# A nanobody on an ApaG domain-containing protein, one substitution at a time

The target is an ApaG domain-containing protein, and the binder is a nanobody, numbered here sequentially along its chain. The binder covers a patch built mostly from strands: target residues E18 to I21 and R23, then A30 to S32, then S85 to L89, with E24 in a neighbouring loop. This surface is mixed. I21, A30, F31 and L89 offer hydrophobic ground, the serines offer polar groups, and E18, E24 and R23 carry charge.

No binding measurements stand behind this text: every structure and every effect in it is a prediction.

Target sequence: MVTKVTKGIKISVETKFEGSIYREHQLFQAFSYTITIENLSKDTIQLLNRFWEIRDALKLPEYVEGEGVIGKKPVIPPQQKHSYSSGCLLSSPIGSMNGYYEMLNFSTGKTFKVSIPNFKLSAPFILN

Starting binder sequence: EVQLVESGGGLVQAGGSLRLSCVASGITSPSDFMAWYRQPPGNERDWVATILVDNPDYADSVKGRFTVSRDNAKNTLYLQMNSLEPEDTATYYCWDFGHKIWGQGTLVTVSS

The two are predicted to dock like this:
């Protein structure tokens, strides 16, 4: 589990190797991750957008962006948290992800970025 | 112990729809990474769809016609099959990547 705090917003990430799948004559490694977003600030915030950089050891970095998370734009009052899970496929057994969320602060009416700490994705069969 | 039981198969005319269910039972929940496979008569078992957490992916031959989803409260994986074609005729199996178990399968027959 990795954790980072940006402007009173705590991001924690847990990862899991889910298995391998062979499809279209290519092997992929599946990983899941659980993000916990805890609002330690005094202001209510809302997650608006997500931005990801995905590093697969055998490929150039891939960039993904989108609105919300899992079809939602959660509103997180002070001292509350929101958790969600998602996953990704890598073509290699090792990689990493990092990124940020764009949040709205309800007290200021302004958006701000909250960093997602870099986390590694590694299949257990490569660890000795 | 975890067991997977598929249901919802049957005989349907081309252009029809079916919804398959895969219910997981036992002392643990189904894994976050699950799949549907199918075995046409006399052929090898082919990948149809995966779901990784709530992220679906599909074989090209079913993309746009099939939808995989899950209901975590019911420990159930679904496969909604629309616009069925005779080549979709197969025994459909669910697979749990974490527990490494297959269901017993449910037969889908699509008549022309």
């Amino acid at each position: 589990m990795v954790t980072k705090v940006t402007k009173g917003i705590k991001i924690s990430v847990e990862t899991k190797f889910e298995g391998s799948i062979y499809r279209e004559h290519q092997l992929f490694q599946a990983f899941s991750y659980t993000i916990t977003i805890e609002n330690l600030s005094k202001d209510t915030i809302q997650l608006l957008n997500r931005f990801w950089e995905i590093r697969d050891a055998l490929k150039l970095p891939e960039y993904v962006e989108g609105e919300g998370v899992i079809g939602k734009k959660p509103v997180i009052p002070p001292q509350q948290k929101h958790s969600y899970s998602s996953g990704c496929l890598l073509s290699s057994p090792i990689g990493s992800m990092n990124g940020y969320y764009e949040m709205l602060n309800f007290s200021t009416g302004k958006t701000f970025k909250v960093s997602i700490p870099n986390f590694k994705l590694s299949a257990p069969f490569i660890l000795n | 112990e975890v067991q997977l039981v598929e249901s919802g198969g049957g005989l349907v005319q081309a252009g029809g729809s079916l919804r398959l269910s895969c219910v997981a039972s036992g002392i643990t929940s189904p894994s976050d990474f699950m799949a549907w496979y199918r075995q046409p008569p006399g052929n090898e078992r082919d990948w149809v769809a995966t779901i990784l957490v709530d992220n679906p992916d599909y074989a090209d031959s079913v993309k746009g016609r099939f939808t995989v989803s899950r209901d975590n409260a019911k420990n159930t994986l679904y496969l909604q099959m629309n616009s069925l074609e005779p080549e979709d005729t197969a025994t459909y199996y669910c697979w749990d990547f974490g527990h490494k178990i297959w269901g017993q399968g449910t037969l889908v027959t699509v008549s022309s």

In the starting model, three binder loops and part of the framework met this patch. In CDR1, F33 lay against target E18, G19, I21 and A30, while D32 sat close to E18, a residue of the same charge. In CDR2, L52 covered E18, A30, F31, G87 and C88, V53 touched S85 and S86, N55 hydrogen-bonded to S86 and to the backbone of G87, and D57 formed a salt bridge with R23. In CDR3, F97 rested on S20 and I21. From the framework, W47 touched I21 and R23, and D60 sat near the like-charged E24. Each mutant below is compared with the parent, the best design up to that point.

1. L52Y replaced a CDR2 leucine that lay against target E18, A30, F31, G87 and C88. Entry: L52Y, binder against the target, a large predicted regression from the parent, which was kept. The model gave no dependable placement for the mutant, so Y52's contacts could not be read. A likely reason is size: the bulkier, more polar tyrosine may not have fitted where leucine did.

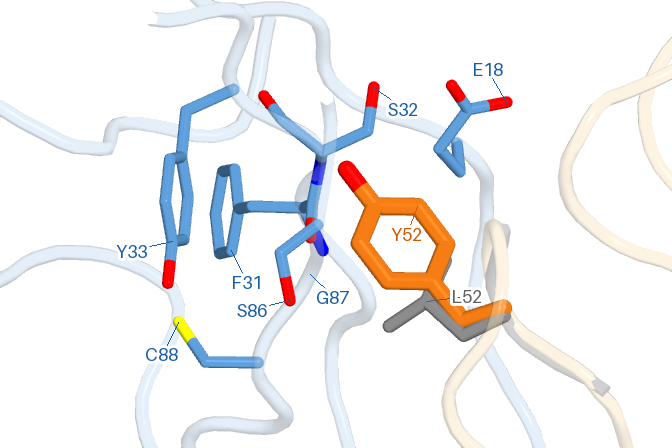
L52Y, with the old side chain gray, the new one orange and target residues E18, F31, S32, Y33, S86, G87 and C88 blue; the mutant is laid onto the parent's pose. The close-ups each come from a single predicted structure, whose polar contacts are dashed; a bond that most other predictions lack is treated as absent in the text.

2. N55D changed the CDR2 asparagine that hydrogen-bonded to target S86 and to the backbone of G87. The effect of N55D on target engagement was predicted to be a strong reduction relative to the parent, which stayed in place. No trustworthy pose emerged to show what D55 touched. Aspartate is similar in size but swaps the neutral amide for a negative charge, which probably suited these hydrogen-bonding partners less well.

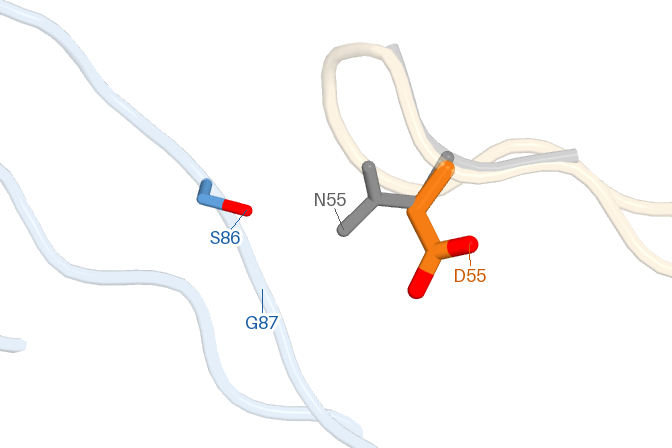
N55D beside target residues S86 and G87, with the mutant laid onto the parent's pose.

3. V53T altered the CDR2 valine that touched target S85 and S86. Against the target, the V53T mutant was predicted to perform worse than the parent, so valine was retained. The modelled position of T53 was too uncertain to interpret. The two side chains are close in size, so the added polarity of threonine's hydroxyl is the likelier culprit, even beside two serines.

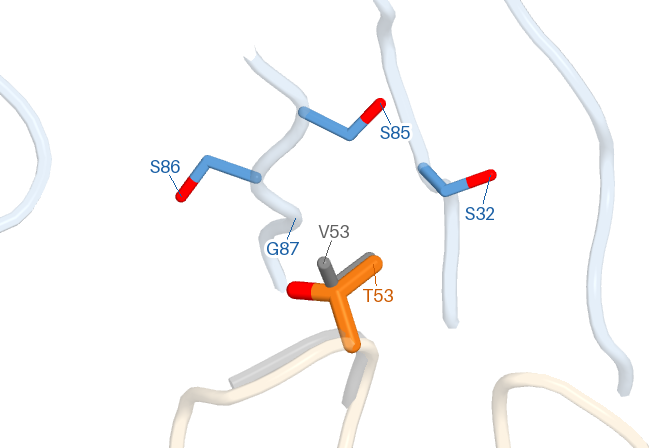
V53T beside target residues S32, S85, S86 and G87.

4. L52I returned to the CDR2 leucine over target E18, A30, F31, G87 and C88, this time with a side chain of equal size and similar hydrophobicity. If L52I were tested, it would be expected to come out far behind the parent, which was left unchanged. The mutant's pose could not be relied on. Since isoleucine differs from leucine mainly in where it branches, shape may matter here as well as hydrophobicity.

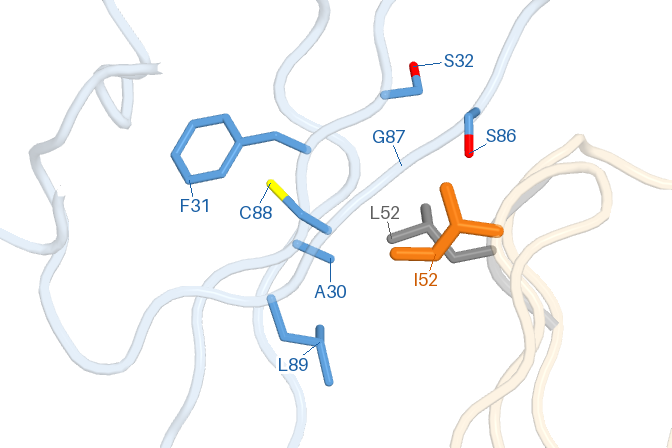
L52I beside target residues A30, F31, S32, S86, G87, C88 and L89.

5. L52Q put a polar amide in place of the same leucine, with its contacts to target E18, A30, F31, G87 and C88. L52Q on the binder: predicted binding well down versus the parent, which was kept. Again the model settled on no reliable arrangement. Glutamine is roughly as long as leucine but polar, and probably paid a cost for leaving water to sit against hydrophobic neighbours.

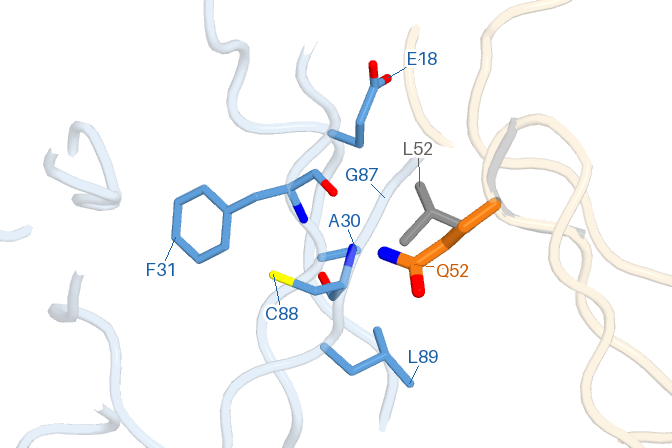
L52Q beside target residues E18, A30, F31, G87, C88 and L89, with the mutant laid onto the parent's pose.

6. S29K exchanged a small CDR1 serine, which had no steady contact with the target, for a long, positively charged lysine. Entry: S29K, binder against the target, a predicted improvement on the parent. The mutant became the new parent, carrying K29 forward. K29 made no steady contact with the target either, so the contacts do not explain the gain. A longer-range effect of the added charge is possible but unproven.

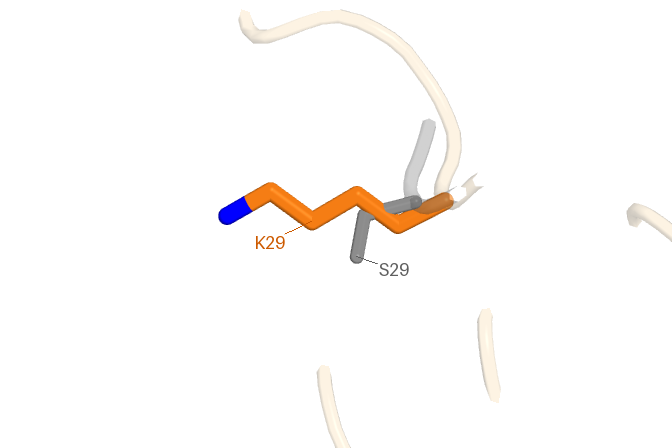
S29K in CDR1, where no target residue is close enough to be drawn.

7. L52F tried phenylalanine at the CDR2 leucine, now with K29 in the background. In this parent, L52 touched target E18, A30, G87, C88 and L89. The effect of L52F on target engagement was predicted to be a severe reduction relative to the parent, which stood. The mutant's contacts could not be assigned with any assurance. Phenylalanine is hydrophobic, so its larger, rigid ring is the more probable problem.

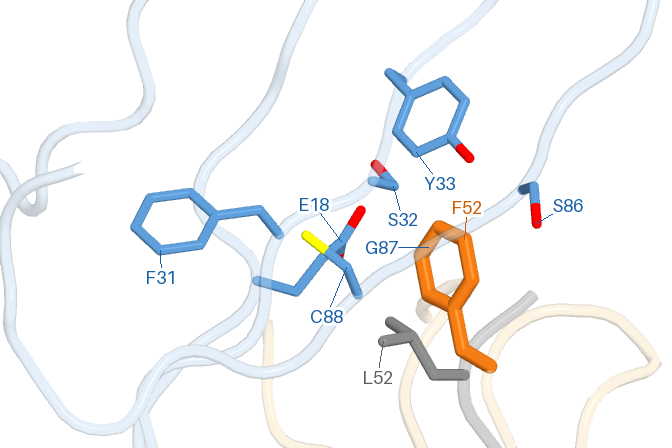
L52F beside target residues E18, F31, S32, Y33, S86, G87 and C88, with the mutant laid onto the parent's pose.

8. D32N took a CDR1 aspartate that sat close to target E18, negative beside negative, and made it a neutral asparagine of nearly the same size. Against the target, the D32N mutant was predicted to perform far better than the parent. It became the new parent, with K29 and N32 together. N32 hydrogen-bonded to E18 and lay against it. Removing the repulsion between like charges, and gaining a polar contact, probably account for the change.

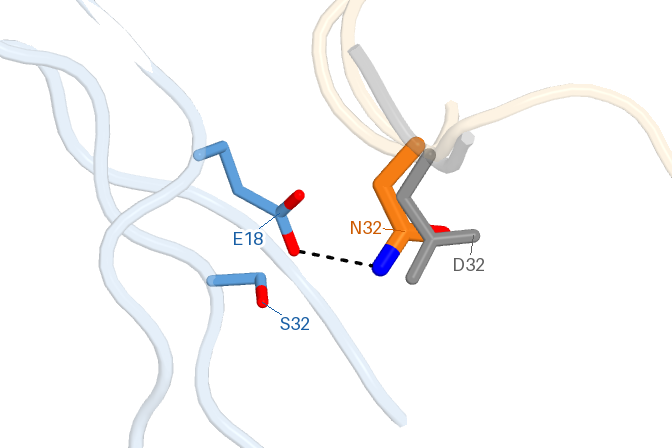
D32N beside target residues E18 and S32.

9. N32I swapped that asparagine, with its hydrogen bond and close contact to target E18, for a hydrophobic side chain. If N32I were tested, it would be expected to fall far behind the parent, which was retained. No firm pose was available for I32. Isoleucine carries no charge to repel E18, but it cannot hydrogen-bond through its side chain, a likely handicap beside a charged residue.

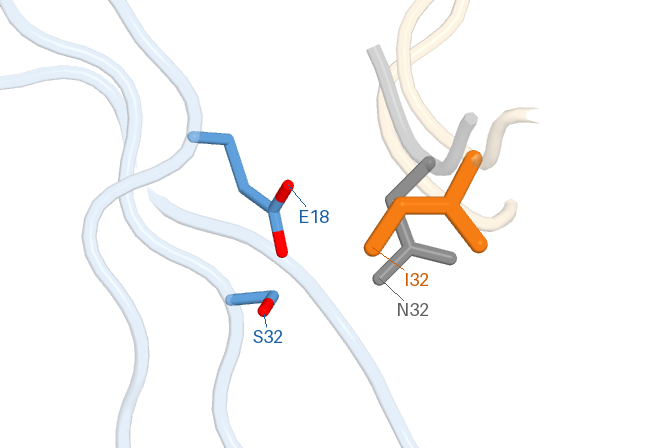
N32I beside target residues E18 and S32.

10. F97A trimmed the CDR3 phenylalanine that rested on target S20 and I21 down to a methyl group. F97A on the binder: predicted binding down versus the parent, which was kept. A97 made only faint contact with E18, G19 and S20. Elsewhere, binder F33 gained S20, and Y37 gained I21 and a hydrogen bond to the backbone of Y22. W47 lost I21, N55 lost its bond to the backbone of G87, and D60 no longer sat near E24. The lost hydrophobic surface at 97 was probably not repaid by these new contacts.

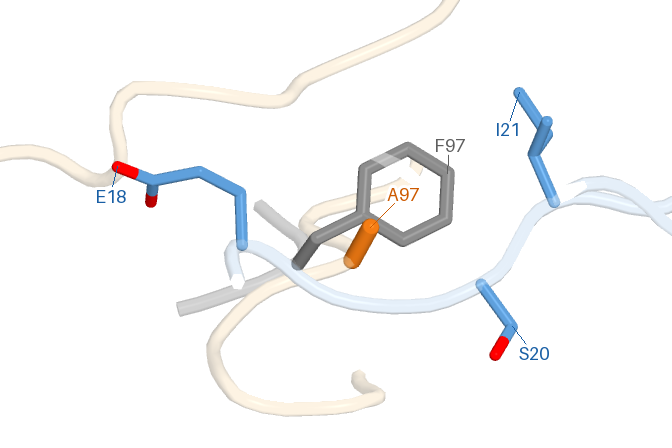
F97A beside target residues E18, S20 and I21.

11. N32G removed the side chain that hydrogen-bonded to target E18 and lay against it. Entry: N32G, binder against the target, a predicted regression from the parent, which remained. G32 only grazed E18, and binder N55 lost its hydrogen bond to S86. Glycine brings no charge clash, so the likely cost was the missing polar side chain.

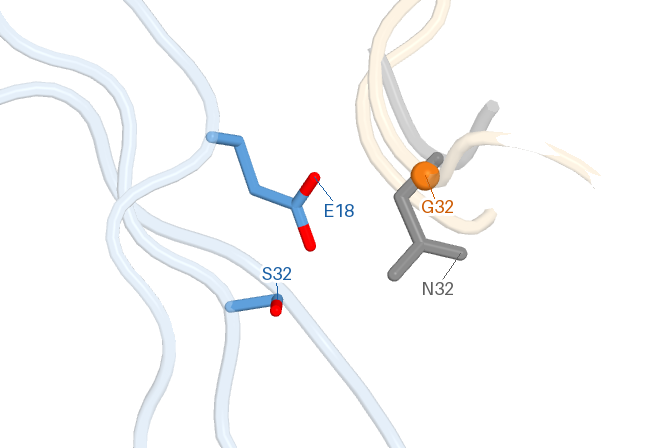
N32G beside target residues E18 and S32.

12. F33H replaced the CDR1 phenylalanine on target E18, G19, I21 and A30 with a smaller, more polar aromatic ring. The effect of F33H on target engagement was predicted to be a large reduction relative to the parent, which was unchanged. H33 still touched E18, I21 and A30 and hydrogen-bonded to the backbone of E18, while binder T50 gained I21. The contact list therefore does not account for so large a loss; histidine's polarity on partly hydrophobic ground may contribute.

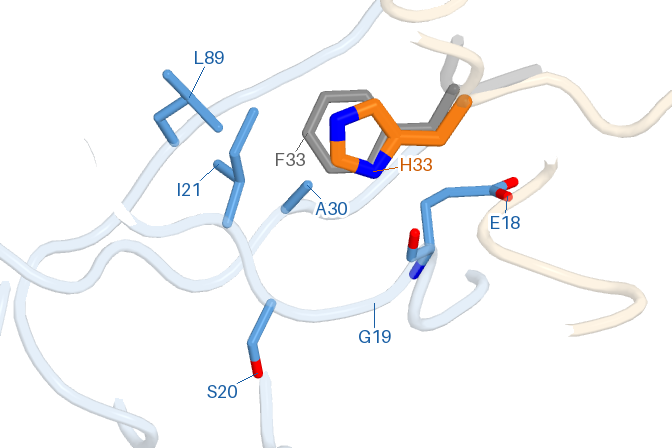
F33H beside target residues E18, G19, S20, I21, A30 and L89.

13. F97L kept a hydrophobic side chain in CDR3 but gave up the aromatic ring that touched target S20 and I21. Against the target, the F97L mutant was predicted to perform far worse than the parent, which was kept. L97 moved to G19. Binder F33 lost E18 and G19, and W47 traded I21 for E24. Leucine is larger than alanine yet fared worse here, so bulk alone cannot be the answer; the disturbed neighbours may be part of it.

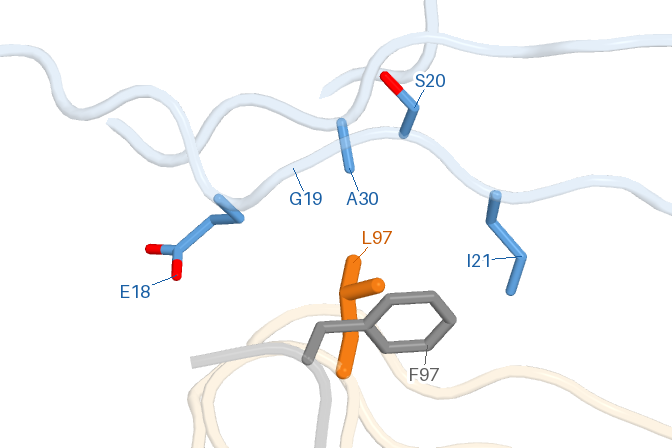
F97L beside target residues E18, G19, S20, I21 and A30.

14. F33D placed a negative charge where phenylalanine had covered target E18, G19, I21 and A30. If F33D were tested, it would be expected to land far behind the parent, which stayed. The mutant's interface was not resolved with confidence. Aspartate loses the hydrophobic ring and would bring a like charge towards E18, both plausible costs.

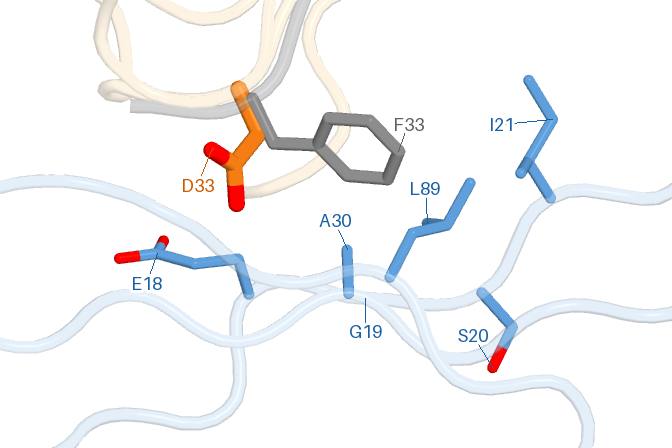
F33D beside target residues E18, G19, S20, I21, A30 and L89, with the mutant laid onto the parent's pose.

15. L52M offered a flexible, hydrophobic side chain in place of the leucine that touched target E18, A30, G87 and C88 in this parent. L52M on the binder: predicted binding sharply down versus the parent, which was retained. Its contacts remained unclear. As methionine is also hydrophobic, its longer, unbranched shape is a reasonable suspect.

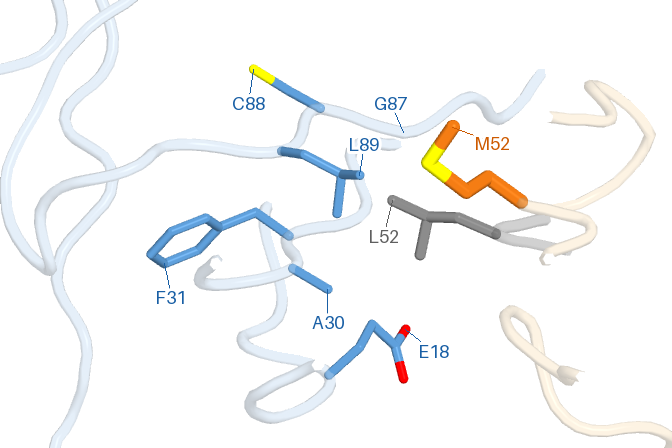
L52M beside target residues E18, A30, F31, G87, C88 and L89.

16. L52F was tried once more, now with N32 as well as K29 in the parent, where L52 met target E18, A30, G87 and C88. Entry: L52F, binder against the target, a large predicted regression from the parent, which was kept. The mutant could not be placed reliably. Relieving the charge clash at 32 had not made room for phenylalanine, whose size again seems the likeliest obstacle.

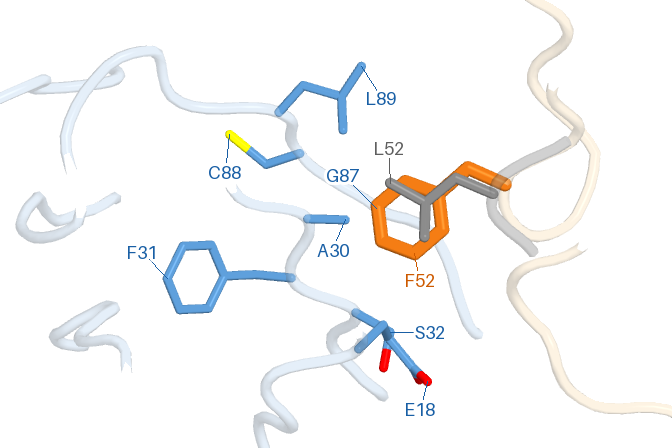
L52F beside target residues E18, A30, F31, S32, G87, C88 and L89.

17. F33K set a long, positively charged chain in place of the phenylalanine on target E18, G19, I21 and A30. The effect of F33K on target engagement was predicted to be a steep reduction relative to the parent, which stood. No convincing pose showed where K33 went. A positive charge might have been drawn to E18, but that evidently did not make up for the hydrophobic ring, probably missed beside I21 and A30.

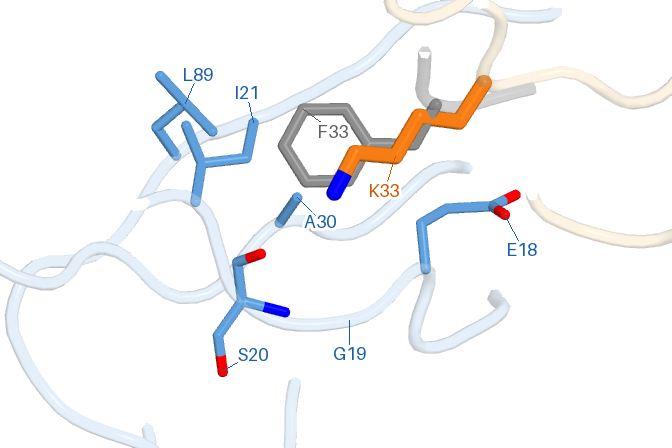
F33K beside target residues E18, G19, S20, I21, A30 and L89.

The best design overall was therefore the parent from the eighth trial, the starting binder with S29K+D32N, predicted to bind far better than the start.

Final binder sequence: EVQLVESGGGLVQAGGSLRLSCVASGITKPSNFMAWYRQPPGNERDWVATILVDNPDYADSVKGRFTVSRDNAKNTLYLQMNSLEPEDTATYYCWDFGHKIWGQGTLVTVSS

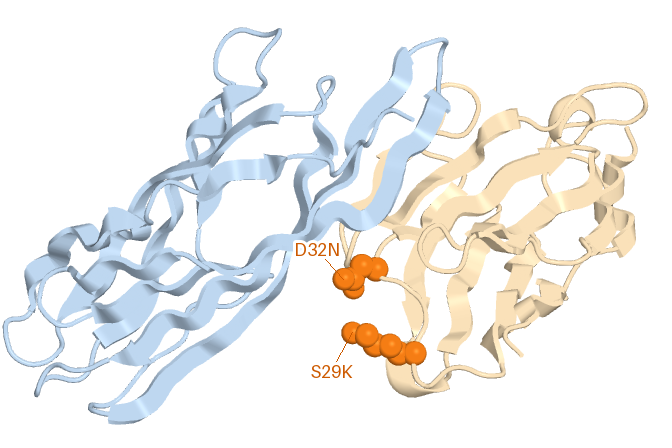
The whole final complex, with the target pale blue, the binder pale orange and the side chains that differ from the start shown as orange spheres.

What this target wants from a binder, as far as the predictions show, is a close hydrophobic fit framed by well-matched polar contacts. At 52, they favor leucine alone: larger rings, a polar amide, and even isoleucine and methionine all did far worse, so both hydrophobicity and shape seem to count. At 33, they favor phenylalanine over histidine, aspartate and lysine, which suggests a hydrophobic aromatic ring rather than a polar or charged group. At 97, phenylalanine also came out ahead, though the contacts do not fully explain why leucine trailed alanine.

Beside target E18, the predictions favor a neutral, polar asparagine at 32. Aspartate repels, glycine reaches too little, and isoleucine offers no polar partner. At 55, asparagine was preferred to aspartate, and at 53 valine to threonine, but each rests on a single comparison. Lysine at 29 helped for reasons the contacts leave open. W47, D57 and D60 were never varied, so their importance is only inferred from the model; D60, close to the like-charged E24, remains an open question. Above all, the predictions favor avoiding negative charge near E18 and leaving the hydrophobic core of the interface intact.